Engineer: The target is dUTP diphosphatase from a Candidatus Pacearchaeota archaeon: MNINSKTVKFIKKHNNATIPSRAHSSDSGYDITASDMSVVFNEKTGYISYIAYDTGISIEPPGNMYFLLYPRSSVRKYDLSLCNSVGVIDTSYRGNVVACFTPTFPTKSTDDIIIYNIGDRIAQLIPQLLLDITFEETSDINKTERDDGGFGSSGS

The starting minibinder is: MEYLSLKDKKGKKRIAEVKIDKKDGLYIIKISLAENVPDSKIKNFDIEFDDLEGIKKQVLKALGIK

In silico complex, binder last:
Amino acid sequence: MNINSKTVKFIKKHNNATIPSRAHSSDSGYDITASDMSVVFNEKTGYISYIAYDTGISIEPPGNMYFLLYPRSSVRKYDLSLCNSVGVIDTSYRGNVVACFTPTFPTKSTDDIIIYNIGDRIAQLIPQLLLDITFEETSDINKTERDDGGFGSSGS
Amino acid sequence: MEYLSLKDKKGKKRIAEVKIDKKDGLYIIKISLAENVPDSKIKNFDIEFDDLEGIKKQVLKALGIK
């Protein structure tokens, strides 16, 4: 019995979809692979708005788990930036996992930029525990050493 | 909504599909590999006709962008 591991069920919706994976057990992120792609243009200007990479998988995490979708470090070799900086894949989401990227400079053609291809590992999933919190409005909050600002010398 | 089916150089086997859709001021081009495309060709998408770059050119030509 392995009480320290969690199981996330997944379904391949595309024949060429691949299971998320990590190179090392100490890595926090699980790489995801593009099974198809969409190039989306602004109809009026002809500029590329974003490129969507569909992994062809859907996931079913345990009820207290959700995922963040992060770029891989390799993204710096590409003319792409992940839309919304970080994606949130809620616990109840059952659609395909998709990573969307904006070109790092205006372009009307994918030939002008370096992009991920179908079959590339394009992003990573990082599992998170779901916390249930309540916000309480107040007129006053406690003051901390850090909130005093320029008093970093308190540790001197 | 429109479709463009791309076939191998022999013209017999479908290797990719391009789906074109227009919605809310966006023009969307979806590129999918055929169900039976071997994994060894997915990375470059260079399966018997033009490689992935050739597919990009066909898509751009269809849109009149390039």

Analyst: All structures and effects on binding here are computed predictions, not measurements.

Engineer: The first trial makes I28E and K57E in the binder. I28, on strand 3, rests against target V40, while helical K57 has no lasting contact. What happens?

Analyst: Predicted affinity decreases, and the binder's placement becomes uncertain. Putting a charge against nonpolar V40 may be costly, though K57E could contribute.

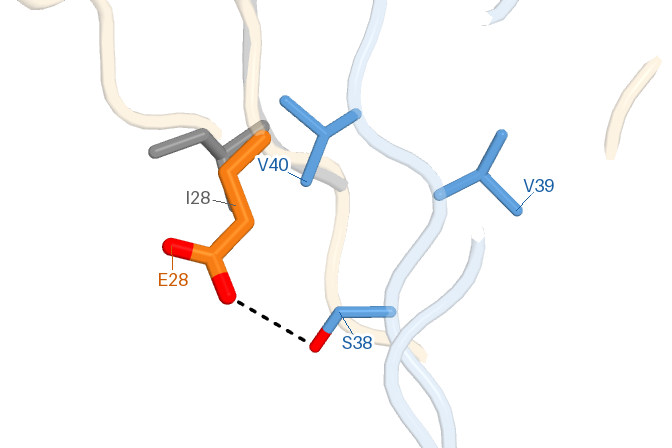
I28E beside target S38, V39 and V40, with the old side chain gray, the new one orange and target residues blue. Dashes in these pictures mark polar contacts in a single prediction; the text follows the consensus of the predictions, so the two can differ.

Engineer: What about K22E and K30M? K22 on strand 2 forms a salt bridge with target E43, and K30 on strand 3 with target D36.

Analyst: The predicted effect is strongly negative, with no reliable binding arrangement. Both acids lose their positive partners, and E22 might repel E43.

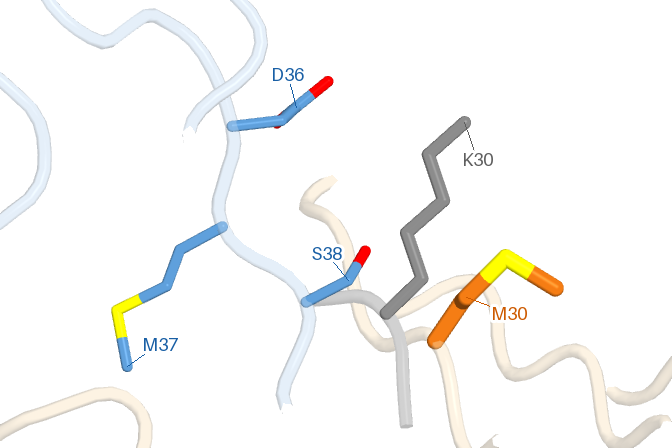
K30M near target D36, M37 and S38.

Engineer: Take I29E, K57I and I65E. Only I29 engages the target, bonding to V39 through its backbone and packing against F41.

Analyst: Predicted affinity decreases sharply, and the complex is poorly defined. Glutamate probably suits the F41 ring badly, but no change is tested alone.

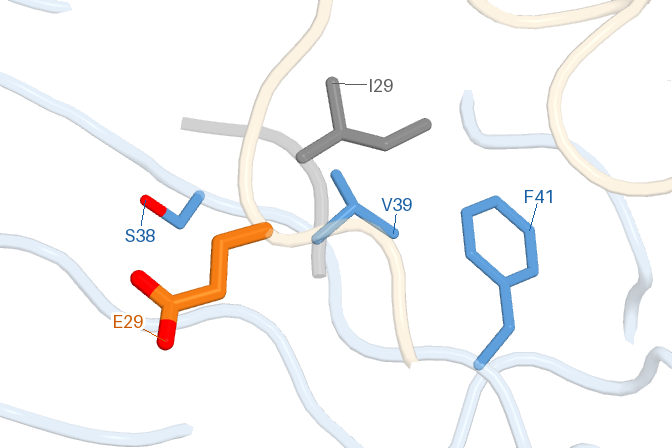
I29E with target S38, V39 and F41.

Engineer: And E35L, I42F and E53R? Loop residue E35 hydrogen-bonds to target N15, I42 grazes target I118, and helical E53 has no regular partner.

Analyst: Predicted affinity is about level, so the parent sequence stays. L35 meets N15 without the hydrogen bond, F42 leans on I118, and R53 remains free. Added packing may offset the lost bond.

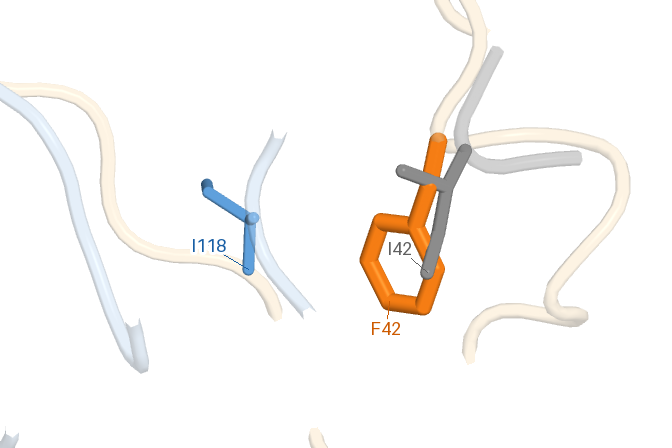
I42F near target I118, with the old binder laid onto the new pose.

Engineer: How do Y27E, I29V and L33Y fare on strand 3? Y27 bonds backbone to backbone with target F41, I29 contacts V39 and F41, and L33 touches I118.

Analyst: The predicted effect is neutral, and they aren't kept. Those contacts survive as the binder shifts, bringing its K56 against target M37 and K57 against D111. Valine likely preserves the branched, nonpolar character of isoleucine.

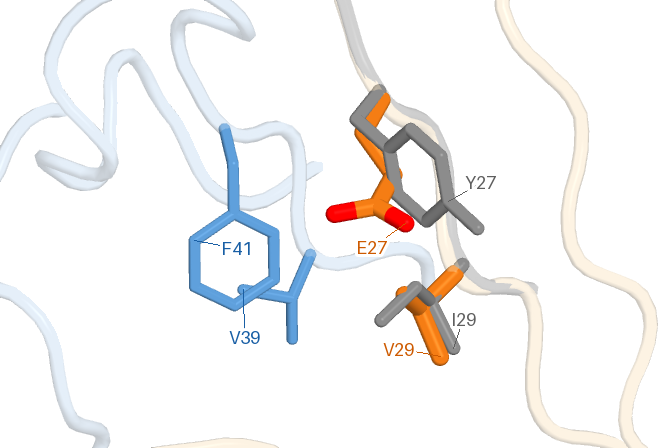
I29V and Y27E alongside target V39 and F41.

Engineer: What of K22P, L52Y and E53L? K22 pairs with target E43, while the two helix residues have no stable target contact.

Analyst: Predicted affinity decreases greatly, leaving the pose in doubt. Proline cannot form the salt bridge and may distort the strand, although the helix changes could also matter.

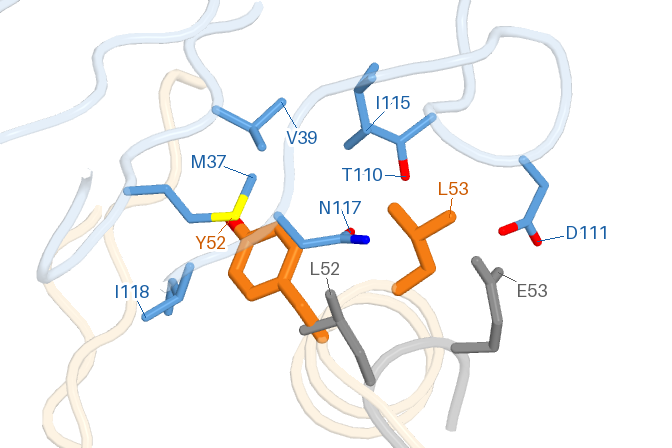
L52Y and E53L laid onto the earlier pose, with target residues including M37, V39 and T110.

Engineer: Consider K30R and E35R, at the residues contacting target D36 and N15 respectively.

Analyst: The predicted effect is negative, and no dependable pose emerges. Arginine keeps the charge at 30, so either its shape fits poorly or the charge reversal at 35 hurts.

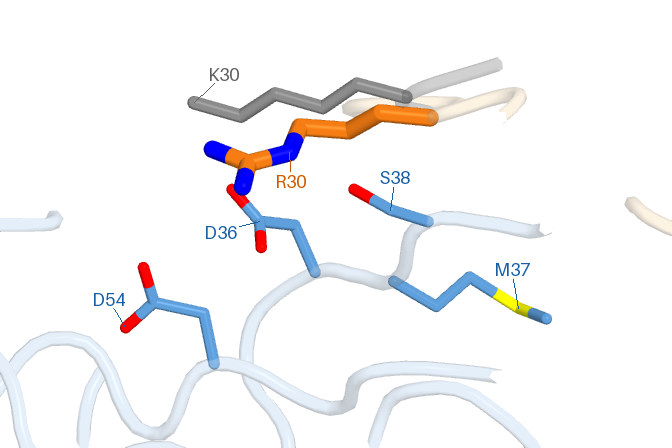
K30R laid onto the earlier pose, near target D36, M37, S38 and D54.

Engineer: What follows from I29Y and L63F? I29 sits against target F41, and helical L63 lacks a consistent partner.

Analyst: Predicted affinity decreases, and the docking is unresolved. Tyrosine may be too bulky where isoleucine and valine fit, but L63F could share the blame.

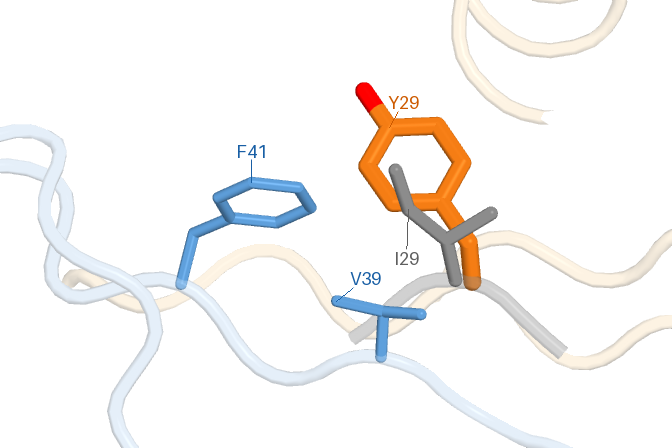
I29Y next to target V39 and F41.

Engineer: How about L26E and K56T? L26 on strand 3 lies against target V40, and K56 makes no persistent contact.

Analyst: Predicted affinity hardly moves, so neither is retained. E26 still meets V40, perhaps through its nonpolar stem, and T56 stays free. The binder shifts, with its L33, E35 backbone and N36 reaching target N16, N15 and H14 respectively.

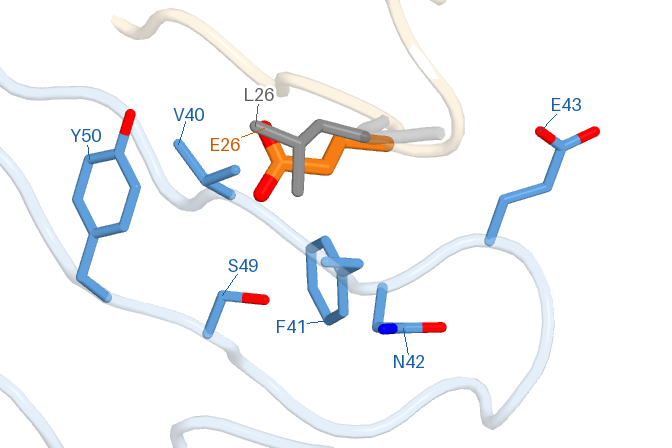
L26E among target residues including V40, N42 and S49.

Engineer: Then Y27K and E35D? Y27 holds the backbone bond to target F41, and E35 hydrogen-bonds to N15.

Analyst: The predicted effect is positive, and both enter the parent sequence. K27 keeps the backbone bond, while the shorter D35 only brushes N15. The binder repositions, so its S32 meets target D36 and its Q58 packs and hydrogen-bonds with T110. That may explain the gain, though neither change can be credited separately.

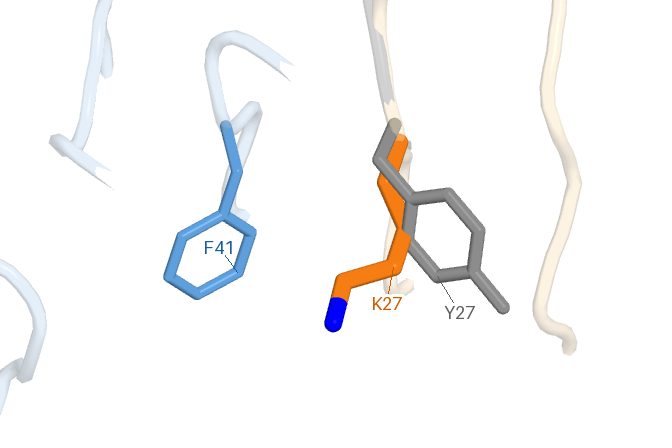
Y27K beside target F41.

Engineer: From that parent, what do I29Q, K61N and G64H do? I29 contacts target V39 and F41. Helical K61 lies along T110 and I115 and bonds to the I113 backbone, while G64 skims N117.

Analyst: Predicted affinity decreases steeply, with no trustworthy placement. Glutamine puts a polar group by F41, and asparagine lacks lysine's reach, so either could be responsible, as could the added bulk at 64.

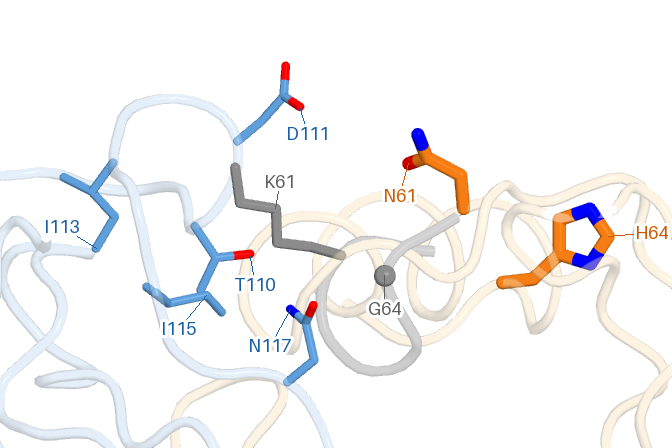
K61N and G64H laid onto the earlier pose, with target T110, D111, I113, I115 and N117.

Engineer: And L26F, Q58E and L63Y? L26 touches target V40, Q58 hydrogen-bonds to T110, and L63 grazes I118.

Analyst: The predicted effect is negative. F26 reaches target S49 as well as V40, but E58 and Y63 have no lasting partners. Losing those helix contacts probably outweighs the extra packing.

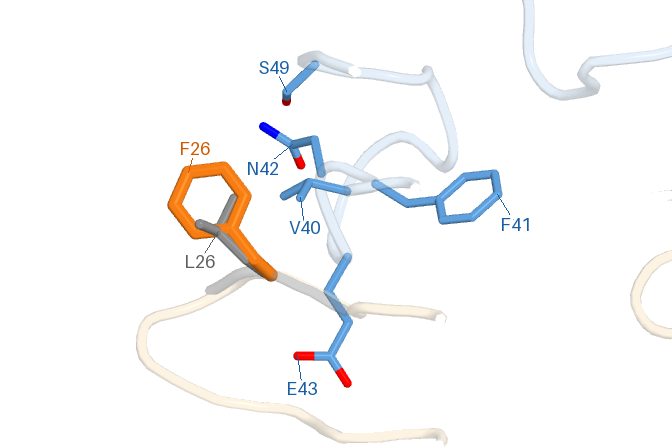
L26F with target residues including V40 and S49.

Engineer: What about E2L and Q58L? E2 on strand 1 doesn't engage the target, and Q58 contacts T110.

Analyst: Predicted affinity is essentially unchanged, and the parent sequence stands. L2 stays free, while L58 packs against target V39 and T110, perhaps compensating for the lost hydrogen bond. Binder residues 33, 35 and 36 gain contacts along target H14 to N16, but S32 leaves D36 and L33 leaves I118.

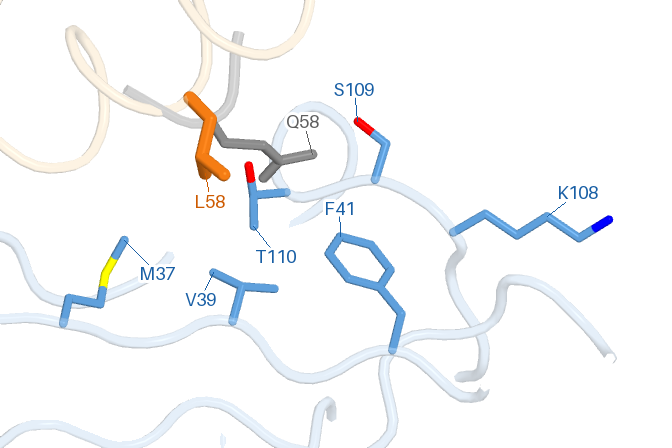
Q58L among target residues including V39 and T110.

Engineer: Take D39E in a loop and D50E in the helix. Neither aspartate holds a target contact.

Analyst: Predicted affinity decreases substantially. E39 reaches target G119 and E50 stays free, but the binder moves. Its Q58 loses T110, and S32 trades packing for a hydrogen bond with D36. Even conservative changes can apparently unseat the helix contact.

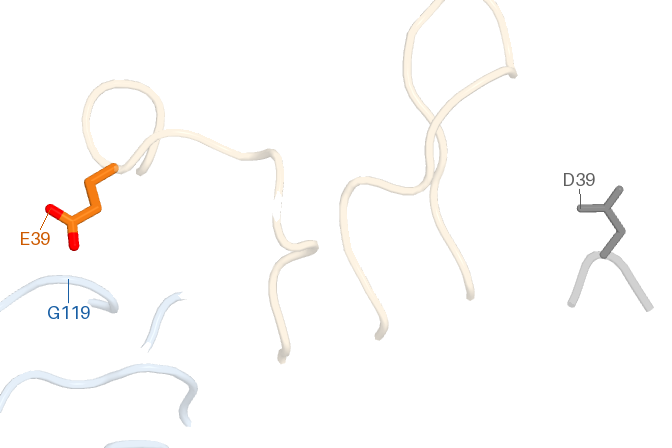
D39E by target G119, with the old binder laid onto the new pose.

Engineer: How do E2L, E17Q and Q58L fare? Neither E2 nor strand 2's E17 engages the target, while Q58 bonds to T110.

Analyst: The predicted effect is strongly positive, and all three join the parent sequence. L58 packs against target V39 and T110, D35 hydrogen-bonds to N15, and L33 releases I118. Since E2L with Q58L was neutral, E17Q makes the difference in this background. Q17 has no target partner, so direct contacts don't explain why.

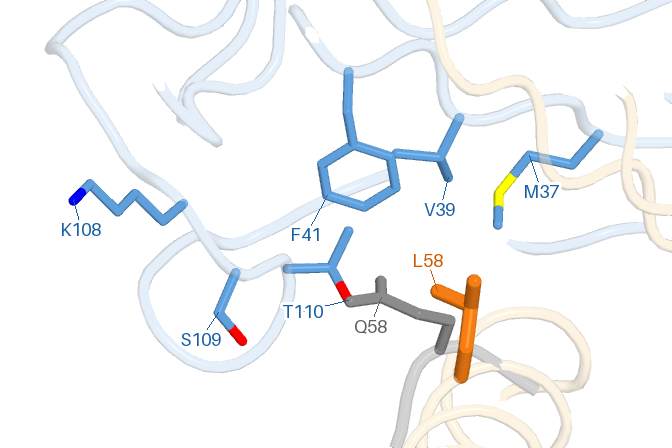
Q58L with target residues including M37, V39, F41 and T110.

Engineer: What happens with K27I, K30L and A62G? K27 bonds to the target F41 backbone, K30 pairs with D36, and helical A62 touches M37 and bonds to the I118 backbone.

Analyst: Predicted affinity decreases by a wide margin. The backbone bonds persist and I27 adds packing with target E43, but L30 meets D36 without a salt bridge, G62 loses M37, and D35 loses its bond to N15. The missing charge pair and methyl group are plausible causes.

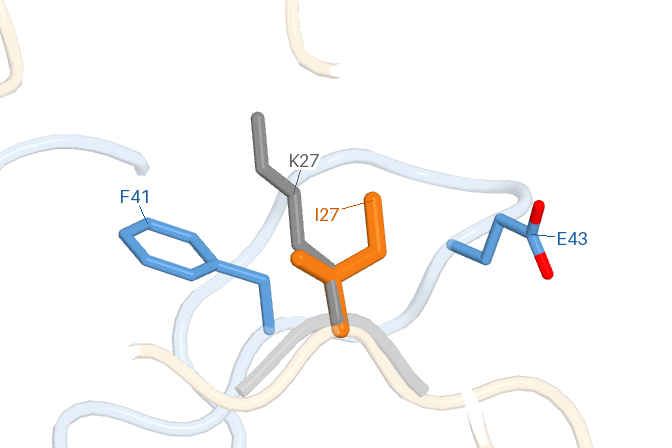
K27I near target F41 and E43.

Engineer: Which design is best overall?

Analyst: The one carrying E2L, E17Q, Y27K, E35D and Q58L, with a confidently modelled interface and much higher predicted affinity than the start: MLYLSLKDKKGKKRIAQVKIDKKDGLKIIKISLADNVPDSKIKNFDIEFDDLEGIKKLVLKALGIK

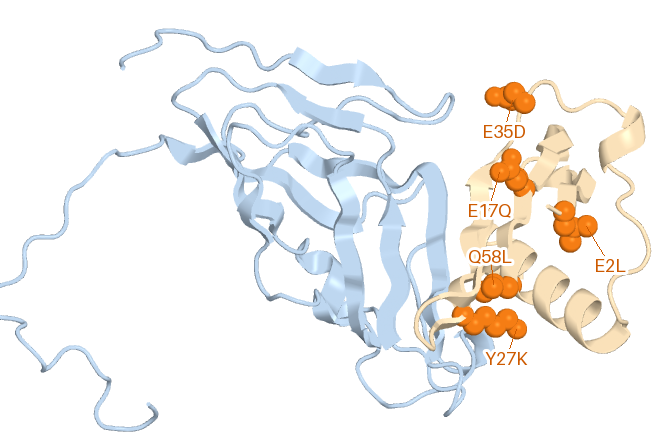
The final complex, with the target pale blue, the binder pale orange and side chains that differ from the start as orange spheres.

Engineer: What does this target want from a binder?

Analyst: The predictions favor a strand paired along the target's own, with binder residues 25, 27, 29 and 31 making backbone bonds to E43, F41, V39 and M37. They favor branched nonpolar side chains at 28 and 29, against V40 and F41, and lysines at 22 and 30, against E43 and D36. Positions 26 and 27 are more tolerant.

On the binder's helix, the favored set is L58 against target V39 and T110, a long K61 reaching T110, I113 and I115, A62 against M37, and L63 against I118. D35 adds a hydrogen bond to target N15, and Q17 appears to help indirectly.

The predictions argue against removing the salt bridges, putting charge at 28 or polar or bulky residues at 29, shortening 61, and lengthening the aspartates at 39 and 50. These changes all came in combinations, so their individual costs remain inferences.